# A nanobody against a Sphingomonadales nucleoside diphosphate kinase regulator

The starting design was a nanobody (VHH) modelled against the nucleoside diphosphate kinase regulator from Sphingomonadales. Every structure and binding outcome described here was computed rather than measured.

Target sequence: MPSATQKAATRKPVIHISESDYDRIADLALRMERNSPDLAQQVLSEIDRARVHPDAKLPGNVVRIGSEVEFLDESSDTRRRVRLVMPFKADIAAGRISVMTSVGAGLIGLSEGQEINWPCPDGRPRVLRILAVVQSPEDEAAA

Starting nanobody: QVQLVESGGGLVQPGRSLRLSCAASGYDFDLFDMAWYRQAPGKQRELVASINVYGSTSYADSVKGRFTISRDNGKNTVYLQMNSLKPEDTAVYYCNVKGSNYWGQGTQVTVSS

The predicted pose of the binder on its target:
Amino acid sequence: MPSATQKAATRKPVIHISESDYDRIADLALRMERNSPDLAQQVLSEIDRARVHPDAKLPGNVVRIGSEVEFLDESSDTRRRVRLVMPFKADIAAGRISVMTSVGAGLIGLSEGQEINWPCPDGRPRVLRILAVVQSPEDEAAA
Amino acid sequence: QVQLVESGGGLVQPGRSLRLSCAASGYDFDLFDMAWYRQAPGKQRELVASINVYGSTSYADSVKGRFTISRDNGKNTVYLQMNSLKPEDTAVYYCNVKGSNYWGQGTQVTVSS
Repeated sequence: MPSATQKAATRKPVIHISESDYDRIADLALRMERNSPDLAQQVLSEIDRARVHPDAKLPGNVVRIGSEVEFLDESSDTRRRVRLVMPFKADIAAGRISVMTSVGAGLIGLSEGQEINWPCPDGRPRVLRILAVVQSPEDEAAA
Repeated sequence: QVQLVESGGGLVQPGRSLRLSCAASGYDFDLFDMAWYRQAPGKQRELVASINVYGSTSYADSVKGRFTISRDNGKNTVYLQMNSLKPEDTAVYYCNVKGSNYWGQGTQVTVSS
């Protein structure tokens, strides 16, 4: 398999997480470990390398639980918007995605302007870039 | 609205193959992991296979090596290729957006002489 680009496709973005989000996500991952071990491992690995901040010090342009995230799919030049939520608040028809999904785990802790590599099932390279992060009351009941 | 429509079930002899399809609509299909479950009469619904947005797959031990899950994001469809079918594979097979309460109506697979 050819690498997408040897310099860009394998970079690990630096992520930032609040202390409260760290605790909640770690707890979720441990509870889901039996039923979704691969996802739990993905999530735990990501937060383990994150820079952790006191809640009041987390930069406002960082994706956190409750954030509305607009991102650009560079392969199709389309914009998408989702809201990252706790699992029990998920509603895919309304664009609320759980932090405990492959996409949600990939977005948490990223900042505006950062990119993620999104390998497609058919092997085509796909890059998603965070365009905007809009914070709302950190509250899974906001809906 | 979210819709999942399974097809491809039927009655087959042991050792034969079937391919199930699940056509999805009403949400951003390529942002979500997908799964196939099955439920035999008198038994609990069980996970058969799942596929994440990256294409990584997972299988129940009872079907490894015989079943293959795949997805086509261009057609918003997830597939289950079922080879070397056995009578114990007889069940209603359901498509599911993984981690959600969105389910298809199910398609019957019966493996019988």

Numbering runs sequentially along each chain, without an antibody scheme. Nanobody residues V2, Y27, F32, V97 and Y102 gathered around the target's I92. In CDR1, L31 lay against target F71 and V103, and D33 hydrogen-bonded to target S102. D30 of the same loop formed salt bridges with target R80 and R126, close to the like-charged target D73. In CDR2, V53 and Y54 covered target V103, W118 and P119, while framework R71 rested on target P121.

Each design was made from, and compared with, the best one so far, called the reference.

## CDR2 and the target's W118 loop

Y54R left predicted binding about the same. The tyrosine had rested on target W118 and P119, whereas arginine kept only P119, and nanobody V53 lost target V103. The aromatic contact thus appeared dispensable, but the reference stayed as it was.

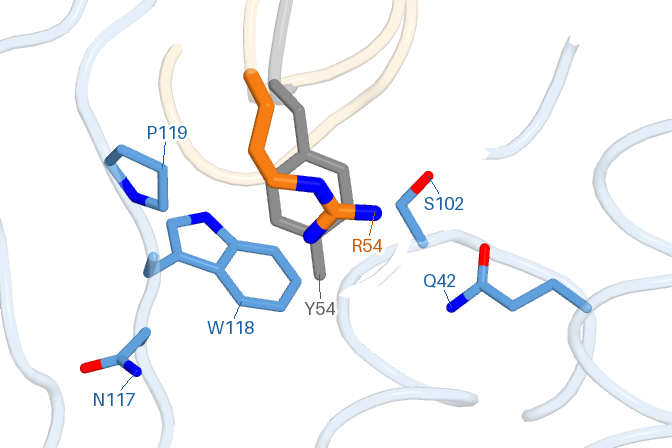
Y54R near target W118 and P119, with the old side chain in gray, the new one in orange and target residues in blue. In every panel, a dashed line is a polar contact in that particular model; the description keeps to bonds found in a majority of the models.

G55N with K98G gave a poorer predicted binder. In CDR2, N55 only grazed target P121 and D122. In CDR3, the lysine's faint contact with target S36 vanished, while elsewhere nanobody D28 gained a salt bridge to target R80. These contacts did not explain the decline, though removing one glycine and adding another may have altered the loops' preferred shapes.

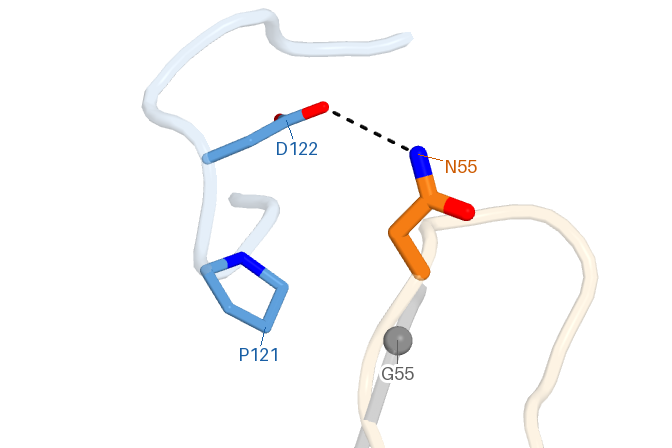
G55N beside target P121 and D122.

The predicted effect of Y54D was neutral, and it was not kept. Aspartate retained target P119 and gave up W118, while nanobody L31 and V53 lost target F71 and V103, respectively. Tolerance of either charge suggested that position 54 had no strong electrostatic preference.

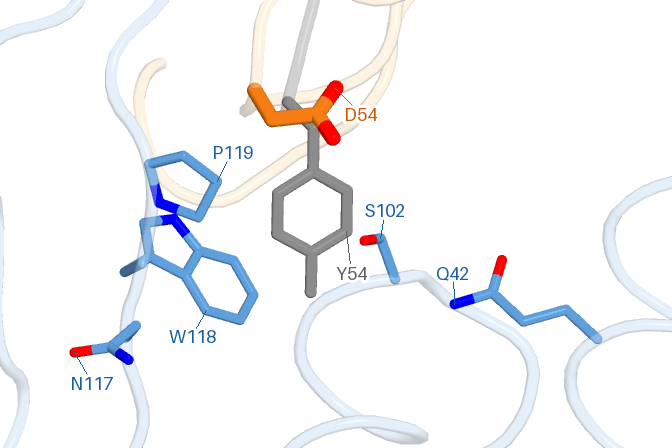
Y54D beside target W118 and P119.

## CDR1 and the surface around target F71 and S102

L31V with Y102R was strongly disfavored by the calculation. The leucine had engaged target F71 and V103, and the CDR3 tyrosine target I92, but neither replacement could be placed reliably. Shortening one hydrophobic side chain and bringing charge to another nonpolar site could each have been costly.

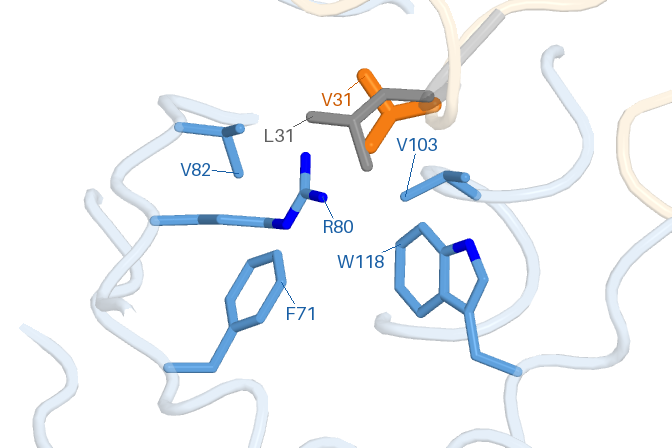
L31V with target F71, R80 and V103.

L31M with V53L underperformed in silico. Methionine kept target F71 and V103 and reached R80, while L53 exchanged target W118 for S102 and retained V103. Nanobody D28 gained a salt bridge to target R80, and D30 a backbone hydrogen bond to target R126. Losing the tryptophan contact may have outweighed these additions, but neither mutation was tested alone.

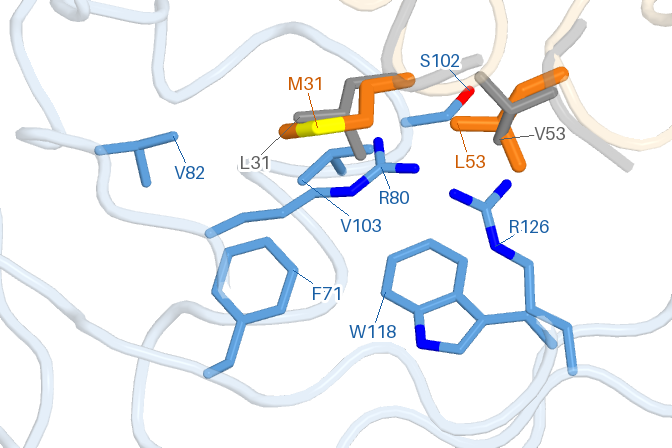
L31M and V53L among target F71, R80, S102, V103 and W118.

D33G with Y54F was expected to be a far weaker binder. Formerly anchored on target S102 and on W118 and P119, the two positions no longer had a dependable placement. Since position 54 had tolerated more drastic changes, the likelier cause was D33G, which removed a hydrogen-bonding side chain and may have loosened CDR1.

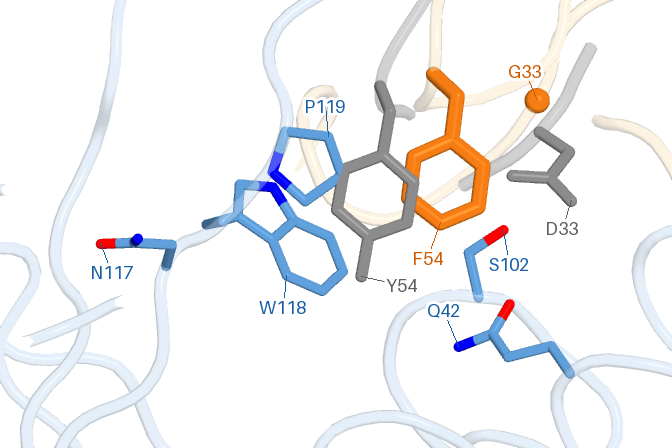
Y54F and D33G with target S102, W118 and P119.

L31W had a negative predicted effect. The indole kept target F71 and V103 and extended to R80 and V82, and nanobody D28 again paired with target R80. However, nanobody V2 lost target I92, and V53 lost target V103. The larger ring seemed to win local contacts by disturbing the fit elsewhere.

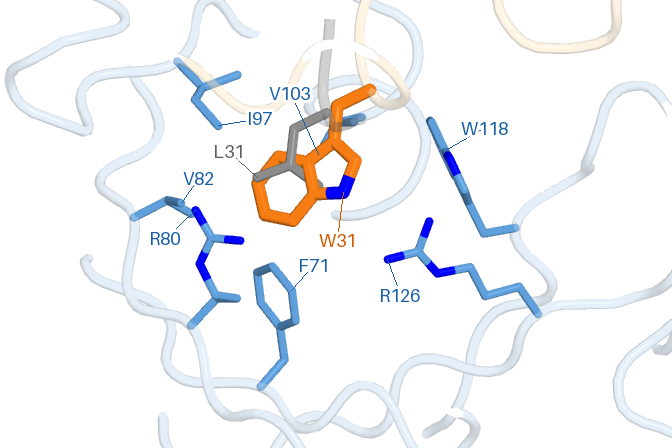
L31W among target F71, R80, V82 and V103.

## Around target I92, S102 and S36

F32Y with Y54T outperformed the starting design in silico and became the reference. Y32 lay against target I92 and I97, as phenylalanine had, and the smaller T54 kept target W118 while releasing P119. The added hydroxyl may have suited a partly exposed ring, or threonine may have fitted CDR2 better. The contacts did not show which mattered.

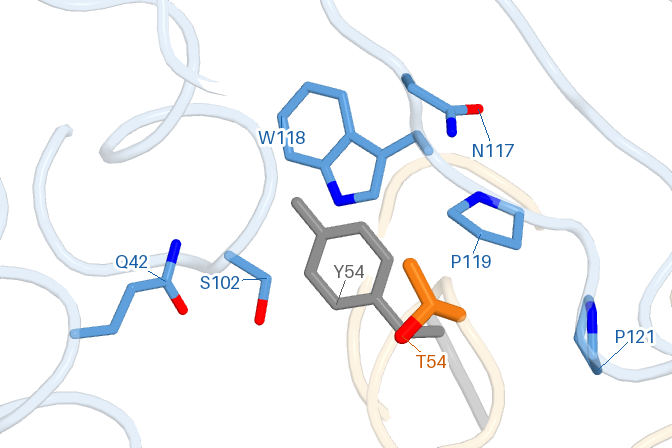
Y54T near target W118 and P119.

V97D made no appreciable difference to the prediction and was not carried forward. This CDR3 position still touched target I92, and nanobody D33 gained a hydrogen bond to the backbone of target S102. That bond may have offset the cost of a carboxylate beside a hydrocarbon side chain, or the valine may have contributed little.

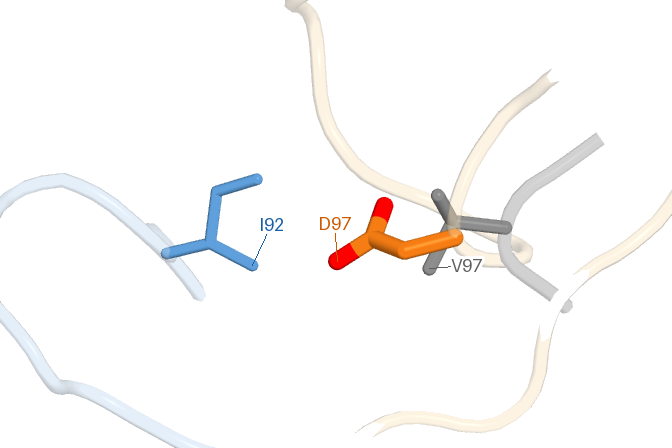
V97D beside target I92.

N52Y was favored by the calculation and joined the reference. Both asparagine and tyrosine at this CDR2 position merely brushed target S102, so the contacts offered no clear explanation. As the only mutation in the design, however, it accounted for the gain.

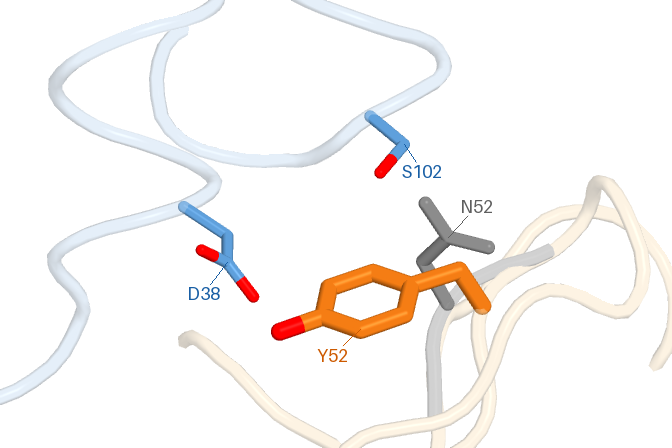
N52Y near target D38 and S102.

T57A with G99N produced a better predicted binder, and both mutations were carried forward. Position 57 in CDR2 had no persistent target contact before or after. In CDR3, N99 hydrogen-bonded to target S36, where glycine had made no lasting contact. An amide is a natural partner for a serine, making this a plausible source of the gain, although T57A could have helped indirectly.

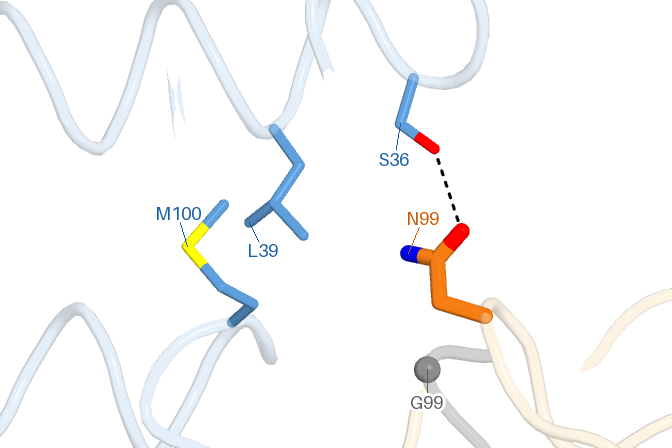
G99N near target S36, L39 and M100.

## Side-chain packing in CDR1 and CDR2

L31V with S56H greatly underperformed this reference in silico. L31 by now lay only against target F71, whereas valine touched F71, R80 and V103. Histidine settled on target P121, which serine had only skimmed. Nanobody D28 also met target R80, and D30 moved clear of target D73. These apparently helpful changes left the decline unexplained.

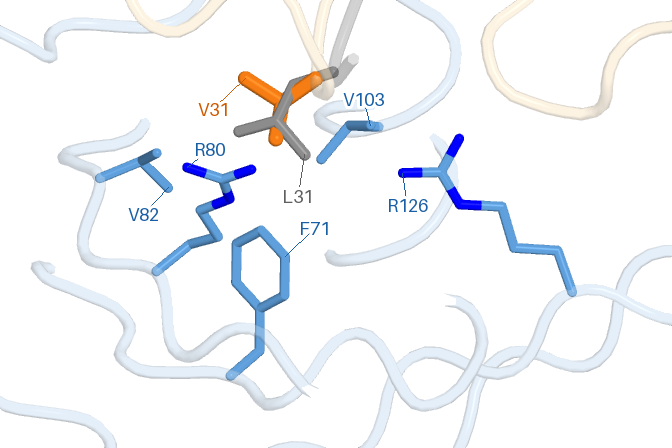
L31V among target F71, R80 and V103.

The predicted effect of Y32K was strongly negative. The ring had covered target I92 and I97, and with lysine the model found no reliable arrangement. Because phenylalanine and tyrosine had both been accommodated, this single mutation suggested that the isoleucines needed a broad nonpolar face, which a flexible, charged chain could not supply.

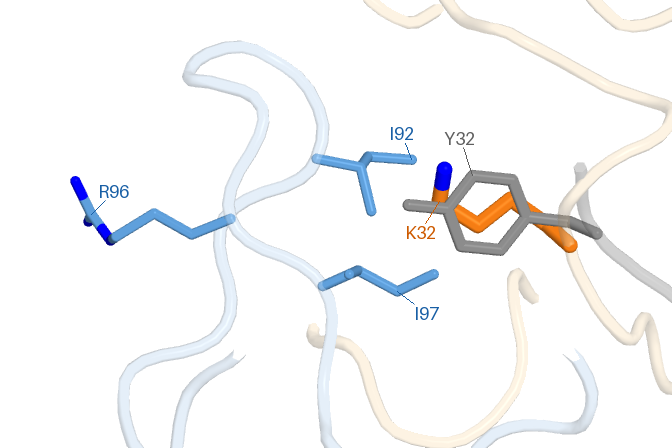
Y32K with target I92, R96 and I97.

T54I with S56G gave a much poorer predicted binder. In the reference, T54 contacted target W118 and C120. Isoleucine kept only W118, and G56 lost the serine's light touch on target P121. These losses seemed small for the outcome, so the missing hydroxyls or a more flexible CDR2 may also have mattered.

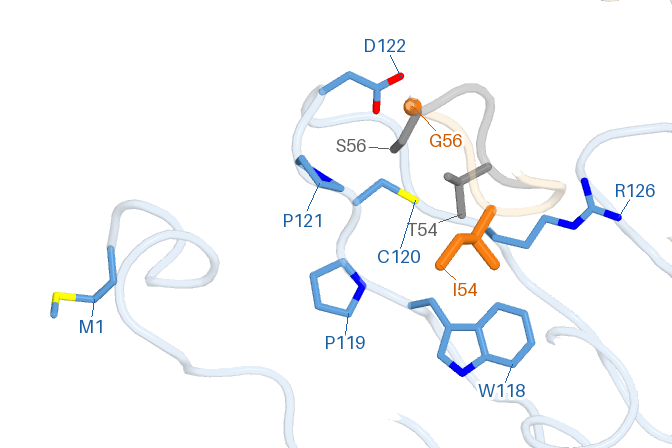
T54I and S56G near target W118, C120 and P121.

## The rim around target I92

Y27S with Y102F was heavily disfavored by the calculation. Both tyrosines had pressed against target I92. Serine scarcely reached it, and phenylalanine lay on target A90 instead, while nanobody V2 lost target A93. New contacts from nanobody D28 and L31 to target R80 apparently could not compensate for uncovering the isoleucine.

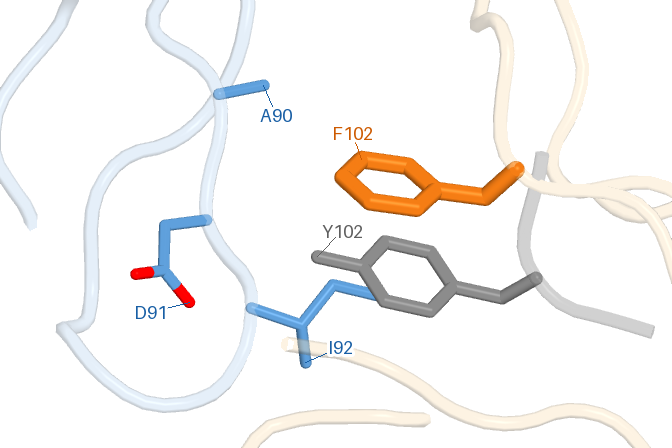
Y102F near target A90, D91 and I92.

G26I with Y52V was expected to be a much weaker binder. Glycine had grazed target A93, whereas I26 reached target I92, and nanobody Y27 lost its place there. Y52, which in this reference rested on target P2, gave way to a valine on target S102. Nanobody D30 and V53 lost their backbone hydrogen bonds to target R126, although D30, D33 and N99 gained other polar contacts. Either displacing Y27 or removing the previously favored Y52 could have been responsible.

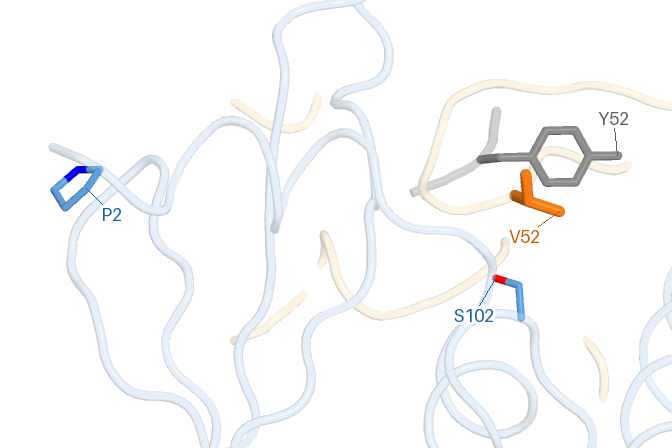
Y52V with target P2 and S102.

D28G with Y102H underperformed by a wide margin in silico. Position 28 remained at the fringe of target R80, and histidine still met target I92. Nanobody D30 even gained a salt bridge to target R126, and N99 a hydrogen bond to the backbone of target M100. The contacts did not account for the result, but a looser CDR1 or a smaller, more polar ring might have.

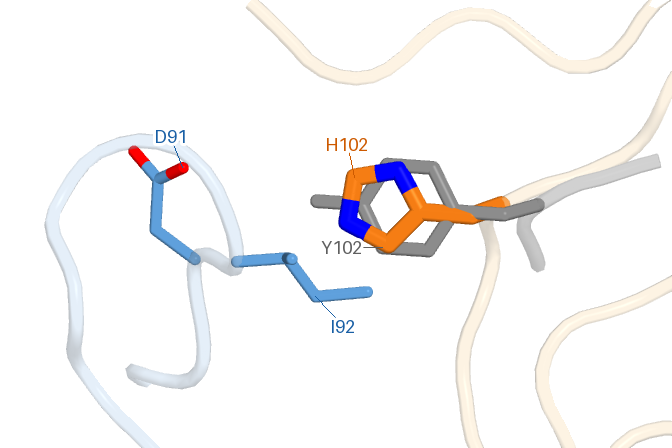
Y102H beside target D91 and I92.

## The interface as a whole

The best design carried F32Y, N52Y, Y54T, T57A and G99N. It was a far better predicted binder than the starting nanobody, and its interface was modelled with confidence.

Final nanobody: QVQLVESGGGLVQPGRSLRLSCAASGYDFDLYDMAWYRQAPGKQRELVASIYVTGSASYADSVKGRFTISRDNGKNTVYLQMNSLKPEDTAVYYCNVKNSNYWGQGTQVTVSS

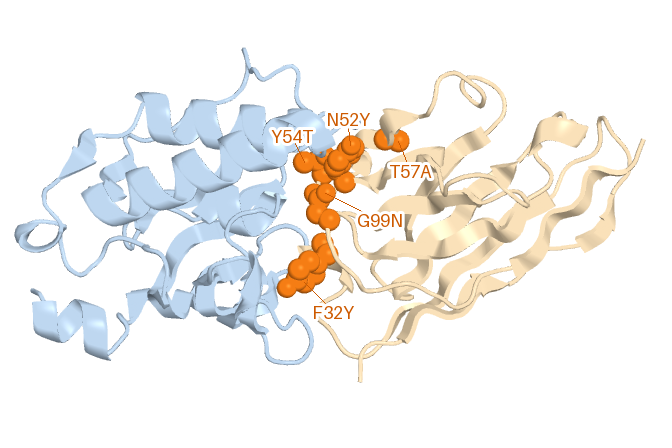
The final complex, with the target in pale blue, the nanobody in pale orange and the side chains that differ from the start as orange spheres.

The predictions favored a binder that enclosed target I92 with V2 and the rings of Y27, Y32 and Y102, the clearest case being an aromatic residue at position 32. They preferred leucine at binder position 31 against target F71, and valine at 53 against target V103 and W118. Polar anchors surrounded these patches: binder D30 with target R80 and R126, binder D33 with target S102, and binder N99 with target S36. In CDR2, tyrosine was favored at 52, while 54 accepted several polar side chains and ended as threonine.

The calculations argued against lysine at binder position 32 and tryptophan at 31. Less directly, through paired mutations, they also discouraged replacing Y27 or Y102 and introducing glycine into the loops. Extra contacts alone were a poor guide, since the salt bridge from binder D28 to target R80 appeared only in designs predicted to bind more weakly.